# Mutating an antibody Fv against Cmr5

The target was the CRISPR type III-B/RAMP module-associated protein Cmr5: MNLEYEAAKTAHYIVKECEQGGISSREVENVITKTLGVLQENGIYGCIIYLYSLSDDKESNNIIISKLLQMLKLLGVETPVNVNDYENVLKFIIDNVCNDLEKLLMLKQLWEQTLVYARYASKARK

The starting antibody Fv was: VH: QVQLVQSGAEVKKPGSSVKVSCKVSGGSFRSYGYNWVRQAPGQGLEWMGRINPSRGTTNYAQKFQGRVTITADESTSTAYMELSSLRSEDTAVYYCARGNGFFSADIWGQGTMVTVSS VL: DIQMTQSPSSLSASVGDRVTITCQASQDILFNVNWYQHKPGKAPNLLISDATILQTGVPSRFSGSGSGTHFTFTISSLQPEDIATYYCQHTQGALGGTFGQGTKLEIK

Predicted complex (target, then binder):
């Protein structure tokens, strides 16, 4: 499994799906940049809370959340959680990622790489 | 509980138009996307298009581009699908379905039978 | 355009059998596949989202697997109430997407 390749591929689909959902390239870049900053400053848990705090457009907001959560499968973590169920998503992350330092650090690195690539991809589409 | 209730069955002549409604109750209307899917007798499911009411964006399957118009009325929490230039092969059950950020259609209307005949 | 090729088109099996249905995407679509059950006279029912996520209230005998271009749907022990047509759907992008042709499942 090439994690750099998977991060690049996921980043491509995040940007593409956001734009197909009617989010401008500038707005996509802004959301990605802020998400990356929150992830770097506050870690996985803070990043998830931030994403759920965004606007009422659940269709658009769920694209980033779902793609990042799907990446847990690459680390061998099953994710039977509906992304619309905010409290269950948080509980799942606490129970299955936040209590395991190796998984926490690997996931943070994976999400950082994905968001960096997504930021570049959104800039390139201007 | 969120429910999608569609308008009743219709019989139409070739060349006319049909407009099917899908009223959403028991939850937020503007927070989700709404898909239209049909099934002709003896055929599979066919995605027609969708609308995101909060952004005003629509997406249509290429087969229906130019004949389908999907709209939403936030004041009545109702999505609409209008299909024009009807042909006999447009005879089908038409479903509306609520999507989410995965575009999974997790809540479906009861379906609307549209029969196109001379 | 992403095409979903579903096989088999029909399947006959006995109660208690393990049933497997496959869906092939014409290009890599990550995990972006849903599986639906559709019974005559009813609306389609979402069973599995994102290739593997079982929906609330769906019996545990249903499962999905795969990523990229090859996806499978499994019923571990077929029950009489599982008579239906099953569809895969790609969900790459905000657009929703193309359904497979369907698999009509019959109990012999």

Numbering is sequential along each chain. The site was largely helical: the light chain lay against target K9, Y13 and K67 to K73, while the heavy chain met target I63, S66 and the loop around E59. All structures and binding effects were computed rather than measured, and may be mistaken.

## 1. Light-chain Q92S

Q92S shortened a CDR-L3 glutamine that rested against target Y13. Here the mutation kept predicted binding steady, and the starting design was retained. Serine only grazed target Y13 and E17, suggesting that the glutamine's contact contributed little.

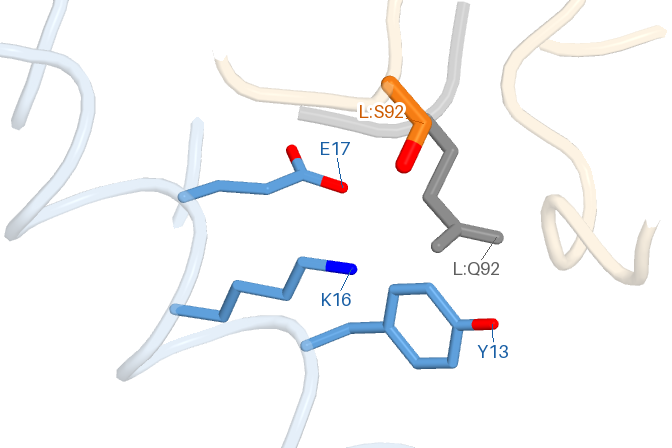
Light-chain Q92S, with the old side chain gray, the new one orange, and target Y13, K16 and E17 blue. In every panel, a dashed line is a polar contact in that particular model; a bond that most other predictions lack is treated as absent in the text.

## 2. Heavy-chain G101R and light-chain G93T

Two glycines were replaced: heavy-chain G101 (CDR-H3) had skimmed target K58, E59, N62 and I63, and light-chain G93 (CDR-L3) target E17 and Q20. G101R/G93T seemed to enhance predicted affinity, and both were carried forward. Arginine lay against target Y52, N62 and N84 and hydrogen-bonded to S55, N62 and N84, while threonine met target Q20. Both plausibly filled empty space, though neither could be credited alone.

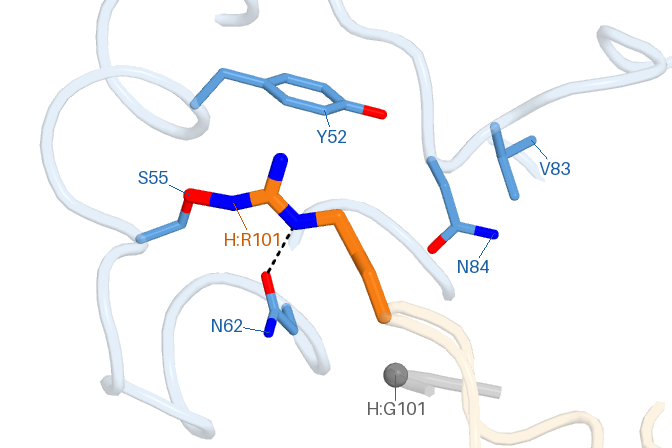
Heavy-chain G101R near target Y52, S55, N62 and N84, with the old binder superimposed on the new pose.

## 3. Heavy-chain N100H

N100H enlarged a CDR-H3 residue that brushed target N84. Versus the best design so far, this variant was predicted to be the weaker binder and was dropped. Histidine gained no contact, while heavy-chain R101 lost its backbone hydrogen bond to target N84 and heavy-chain F102 left target I65. The ring may have unsettled the loop.

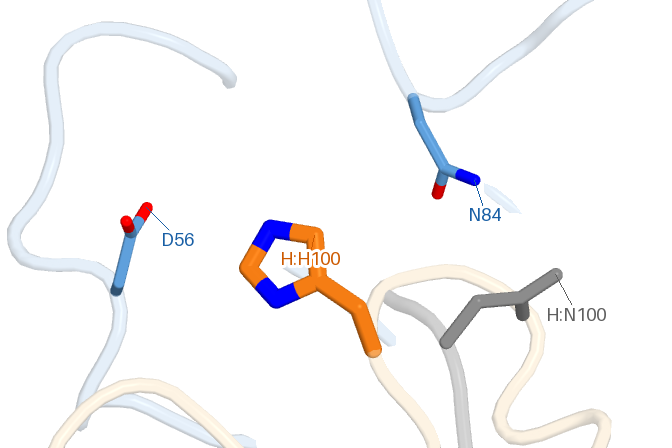
Heavy-chain N100H beside target D56 and N84.

## 4. Heavy-chain S31G and light-chain L30Y

Heavy-chain S31 (CDR-H1) had scarcely reached target D56, whereas light-chain L30 (CDR-L1) leaned on target K9, Y13 and K67. Here S31G/L30Y lowered modelled binding and was discarded. Glycine remained peripheral, and tyrosine added target Q70 and a hydrogen bond to T10. These gains did not explain the result, though heavy-chain R101 losing target N84 may have mattered.

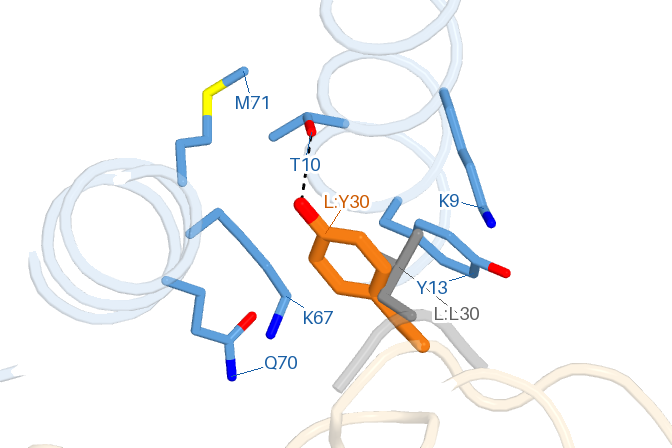
Light-chain L30Y among target K9, T10, Y13, K67 and Q70.

## 5. Light-chain Q92G

Q92G removed the CDR-L3 side chain touching target Y13. It seemed to enhance computed affinity and was kept. Glycine made no lasting contact, but heavy-chain R101 traded target Y52 and N84 for L54 and D56. Since serine had been neutral here, the benefit perhaps came from glycine's greater backbone freedom.

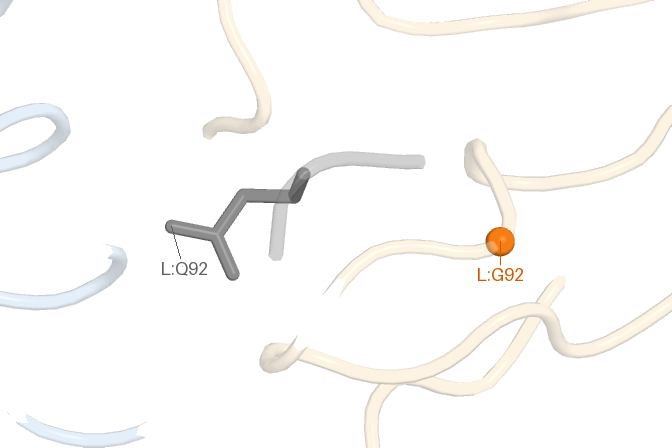
Light-chain Q92G, with the old binder overlaid on the new pose and no target residue near enough to draw.

## 6. Heavy-chain Y32H

Y32H replaced a CDR-H1 tyrosine hydrogen-bonded to target D56. The variant was predicted to bind about as well as the best design so far and was not adopted. Histidine found no stable partner, so that hydrogen bond appeared dispensable.

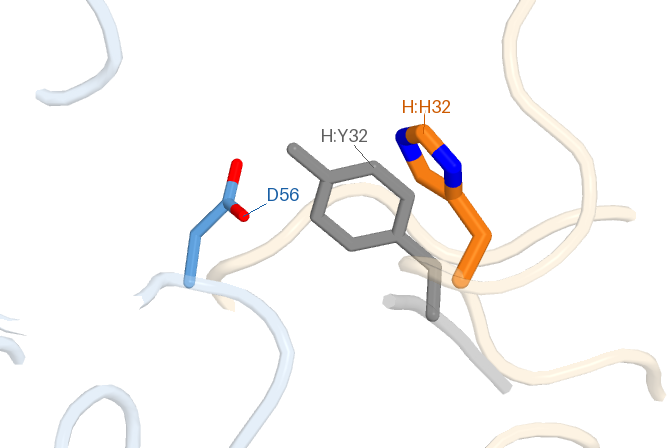
Heavy-chain Y32H beside target D56.

## 7. Light-chain F31M/N32L

In CDR-L1, F31 had covered target Q70, K73 and L74, and its neighbour N32 had hydrogen-bonded to target Y13, K67 and Q70. Here F31M/N32L sharply lowered predicted binding and was rejected. The pose shifted, leaving methionine against target Y13 and both new residues contacting target E17. Losing the ring and the amide together probably released the loop from its helix.

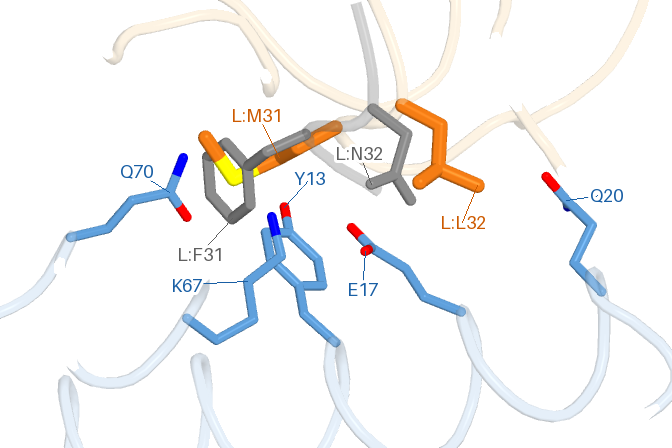
Light-chain F31M/N32L with target Y13, E17, K67 and Q70, the old binder overlaid on the new pose.

## 8. Light-chain I53T

I53T altered a CDR-L2 isoleucine that sat against target V81. The mutation seemed to enhance modelled affinity and was carried forward. Threonine hydrogen-bonded to target K73, E78 and T79, so a small hydroxyl-bearing residue apparently suited this polar patch better than a hydrocarbon.

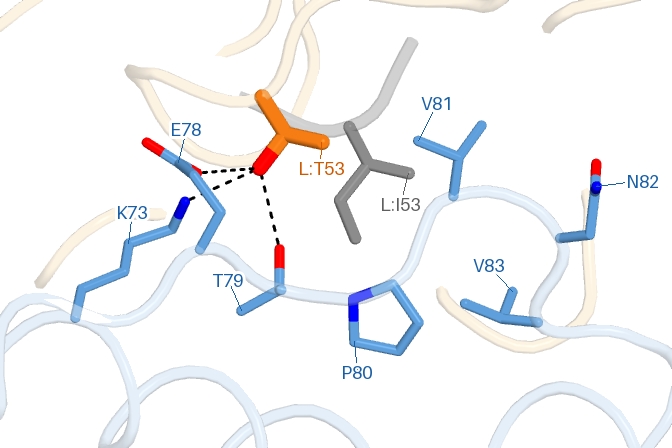
Light-chain I53T near target K73, E78, T79 and V81.

## 9. Light-chain N32A/T53Y

N32A/T53Y replaced the asparagine hydrogen-bonded to target K67 and Q70 and the threonine bonded to target K73, E78 and T79. Versus the best design so far, this variant was the weaker predicted binder and was set aside. Alanine held no contact, while tyrosine reached target K73, V81 and V83 and the backbone of L69 and Q70. Its bulk presumably could not compensate for the two lost polar networks.

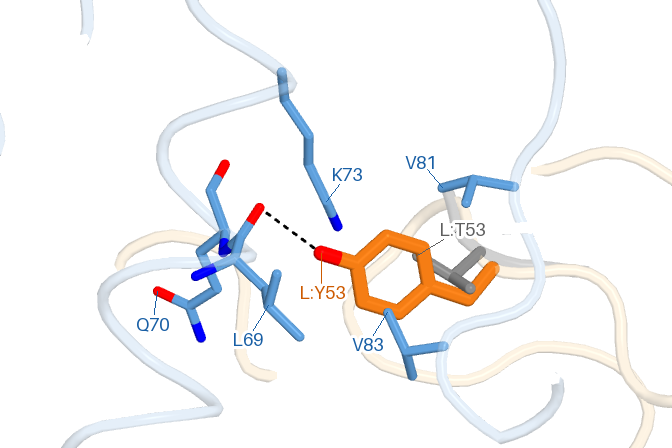
Light-chain T53Y among target L69, Q70, K73, V81 and V83, with the old binder superimposed on the new pose.

## 10. Heavy-chain R101L

R101L removed the charge from a CDR-H3 residue engaging target Y52, N62 and N84. Here the mutation kept computed binding steady, and arginine stayed. Leucine still lay against target N62 and N84 and preserved the backbone hydrogen bond to the latter, suggesting that charge was unnecessary.

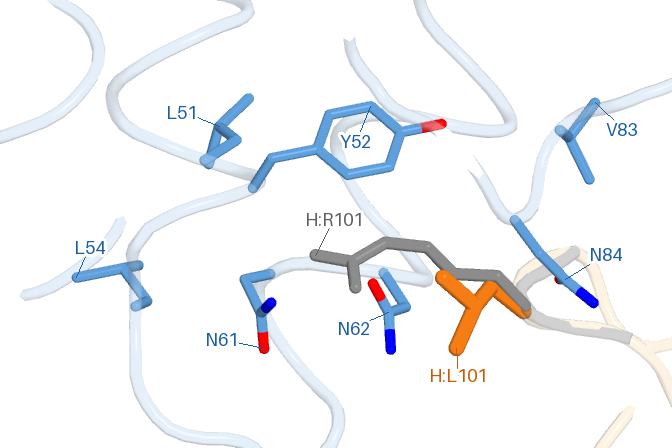
Heavy-chain R101L near target Y52, N62 and N84.

## 11. Heavy-chain R101Q

R101Q exchanged the same arginine, set among target Y52, N62 and N84, for a neutral amide. It seemed to leave predicted affinity intact and was not adopted. Glutamine retained packing and hydrogen bonds with target N62 and N84. All three side chains reached that pair, which probably explained their equivalence.

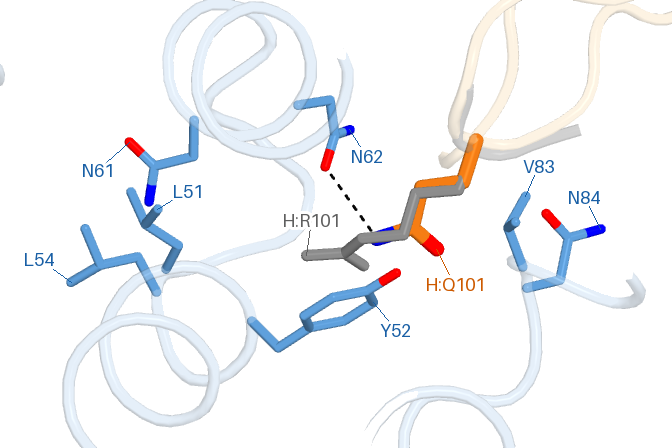
Heavy-chain R101Q near target Y52, N62 and N84.

## 12. Heavy-chain T57N

T57N changed a CDR-H2 residue that by then lacked any persistent contact. Against the best design so far, the variant was modelled as a comparable binder, and threonine remained. Asparagine hydrogen-bonded to target E59 and the G21 backbone, perhaps merely replacing bonds to water.

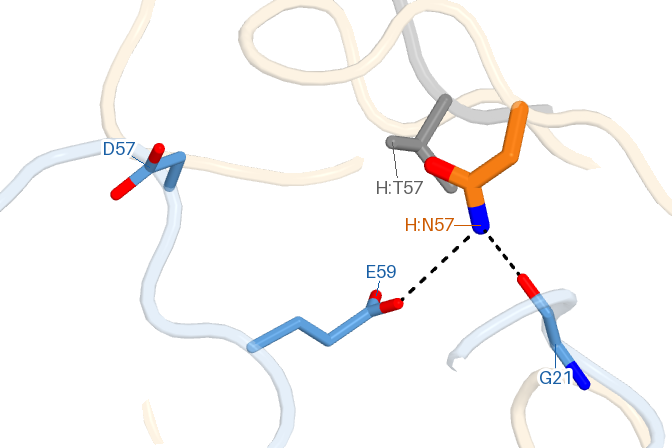
Heavy-chain T57N with target G21, D57 and E59.

## 13. Heavy-chain R50M and light-chain T53V

Heavy-chain R50 (CDR-H2) had formed a salt bridge with target E59, and light-chain T53 had hydrogen-bonded to target K73, E78 and T79. Here R50M/T53V lowered expected binding and was discarded. Methionine lost touch with the target, and valine settled against target V81. The missing charge, the missing hydroxyl or both could have been responsible.

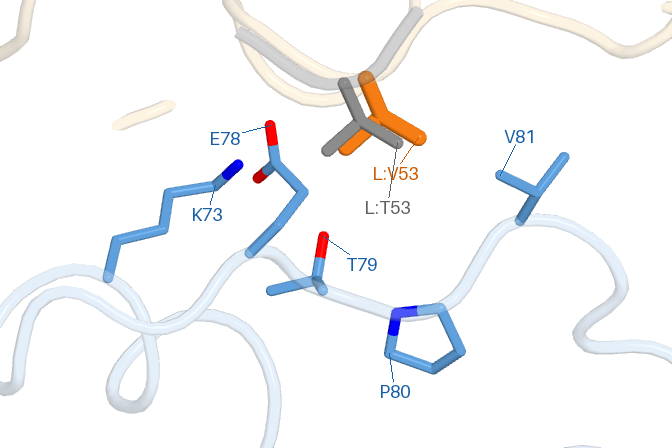
Light-chain T53V near target K73, E78, T79 and V81.

## 14. Heavy-chain F103Y and light-chain N32S

Heavy-chain F103 (CDR-H3) had rested on target N62 and I63, while light-chain N32 engaged target Y13, K67 and Q70. F103Y/N32S seemed to leave modelled affinity intact and was not carried forward. Tyrosine instead hydrogen-bonded to target E59. Serine preserved the bonds to target K67 and Q70, which may explain why this variant fared better than those with alanine or leucine there.

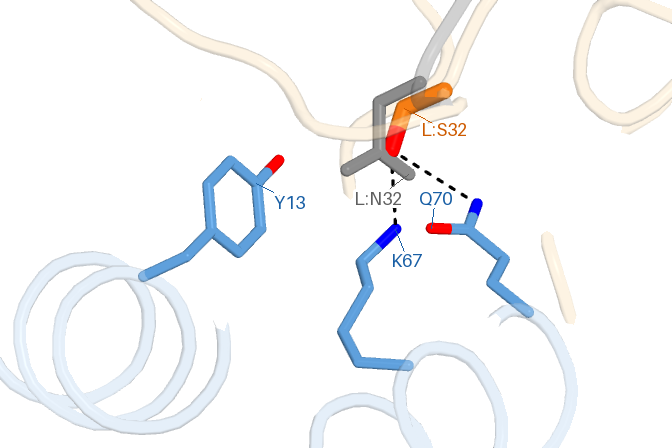
Light-chain N32S beside target Y13, K67 and Q70.

## 15. Heavy-chain Y32T

Y32T shortened the CDR-H1 tyrosine, now lying against target N84. Versus the best design so far, the variant was predicted to be about equally good, and tyrosine was retained. Threonine met target D57, and heavy-chain R30 gained a salt bridge to target D56. As with histidine, the position appeared permissive.

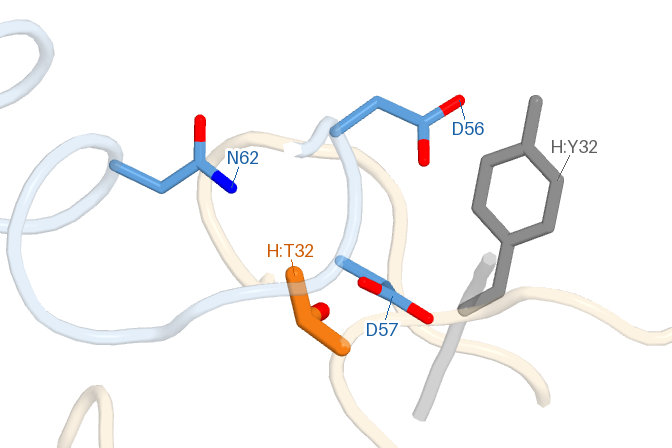
Heavy-chain Y32T near target D56, D57 and N62, with the old binder overlaid on the new pose.

## The final design and the target's preferences

The best design overall carried heavy-chain G101R and light-chain I53T/Q92G/G93T, and was predicted to bind far better than the start, with a confidently modelled interface.

Its sequence was: VH: QVQLVQSGAEVKKPGSSVKVSCKVSGGSFRSYGYNWVRQAPGQGLEWMGRINPSRGTTNYAQKFQGRVTITADESTSTAYMELSSLRSEDTAVYYCARGNRFFSADIWGQGTMVTVSS VL: DIQMTQSPSSLSASVGDRVTITCQASQDILFNVNWYQHKPGKAPNLLISDATTLQTGVPSRFSGSGSGTHFTFTISSLQPEDIATYYCQHTGTALGGTFGQGTKLEIK

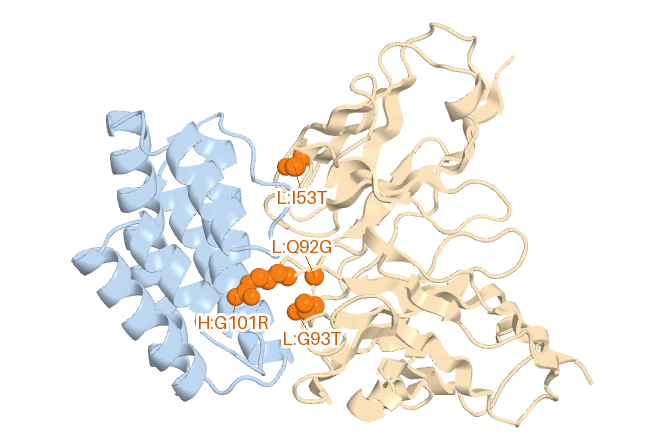
The final complex, with the target pale blue, the binder pale orange and side chains differing from the start as orange spheres.

On the light chain, the predictions favored aromatic F31 against target Q70, K73 and L74, beside a small polar residue at position 32 bonding to target K67 and Q70. They also favored threonine at light-chain 53, facing target K73, E78 and T79, and glycine at light-chain 92, in a loop meeting target Y13 and E17.

On the heavy chain, the favored design paired R50 with target E59 and nestled heavy-chain F102 among target Y52, I65, L69 and V83. Heavy-chain 101 accepted charged, polar or aliphatic side chains that reached target N62 and N84, and heavy-chain 32 and 57 tolerated the changes tried.

The predictions argued against histidine at heavy-chain 100. From paired mutations only, they also discouraged tyrosine at light-chain 30 or 53 and nonpolar replacements at light-chain 32, light-chain 53 or heavy-chain 50. Added contacts alone did not ensure stronger predicted binding.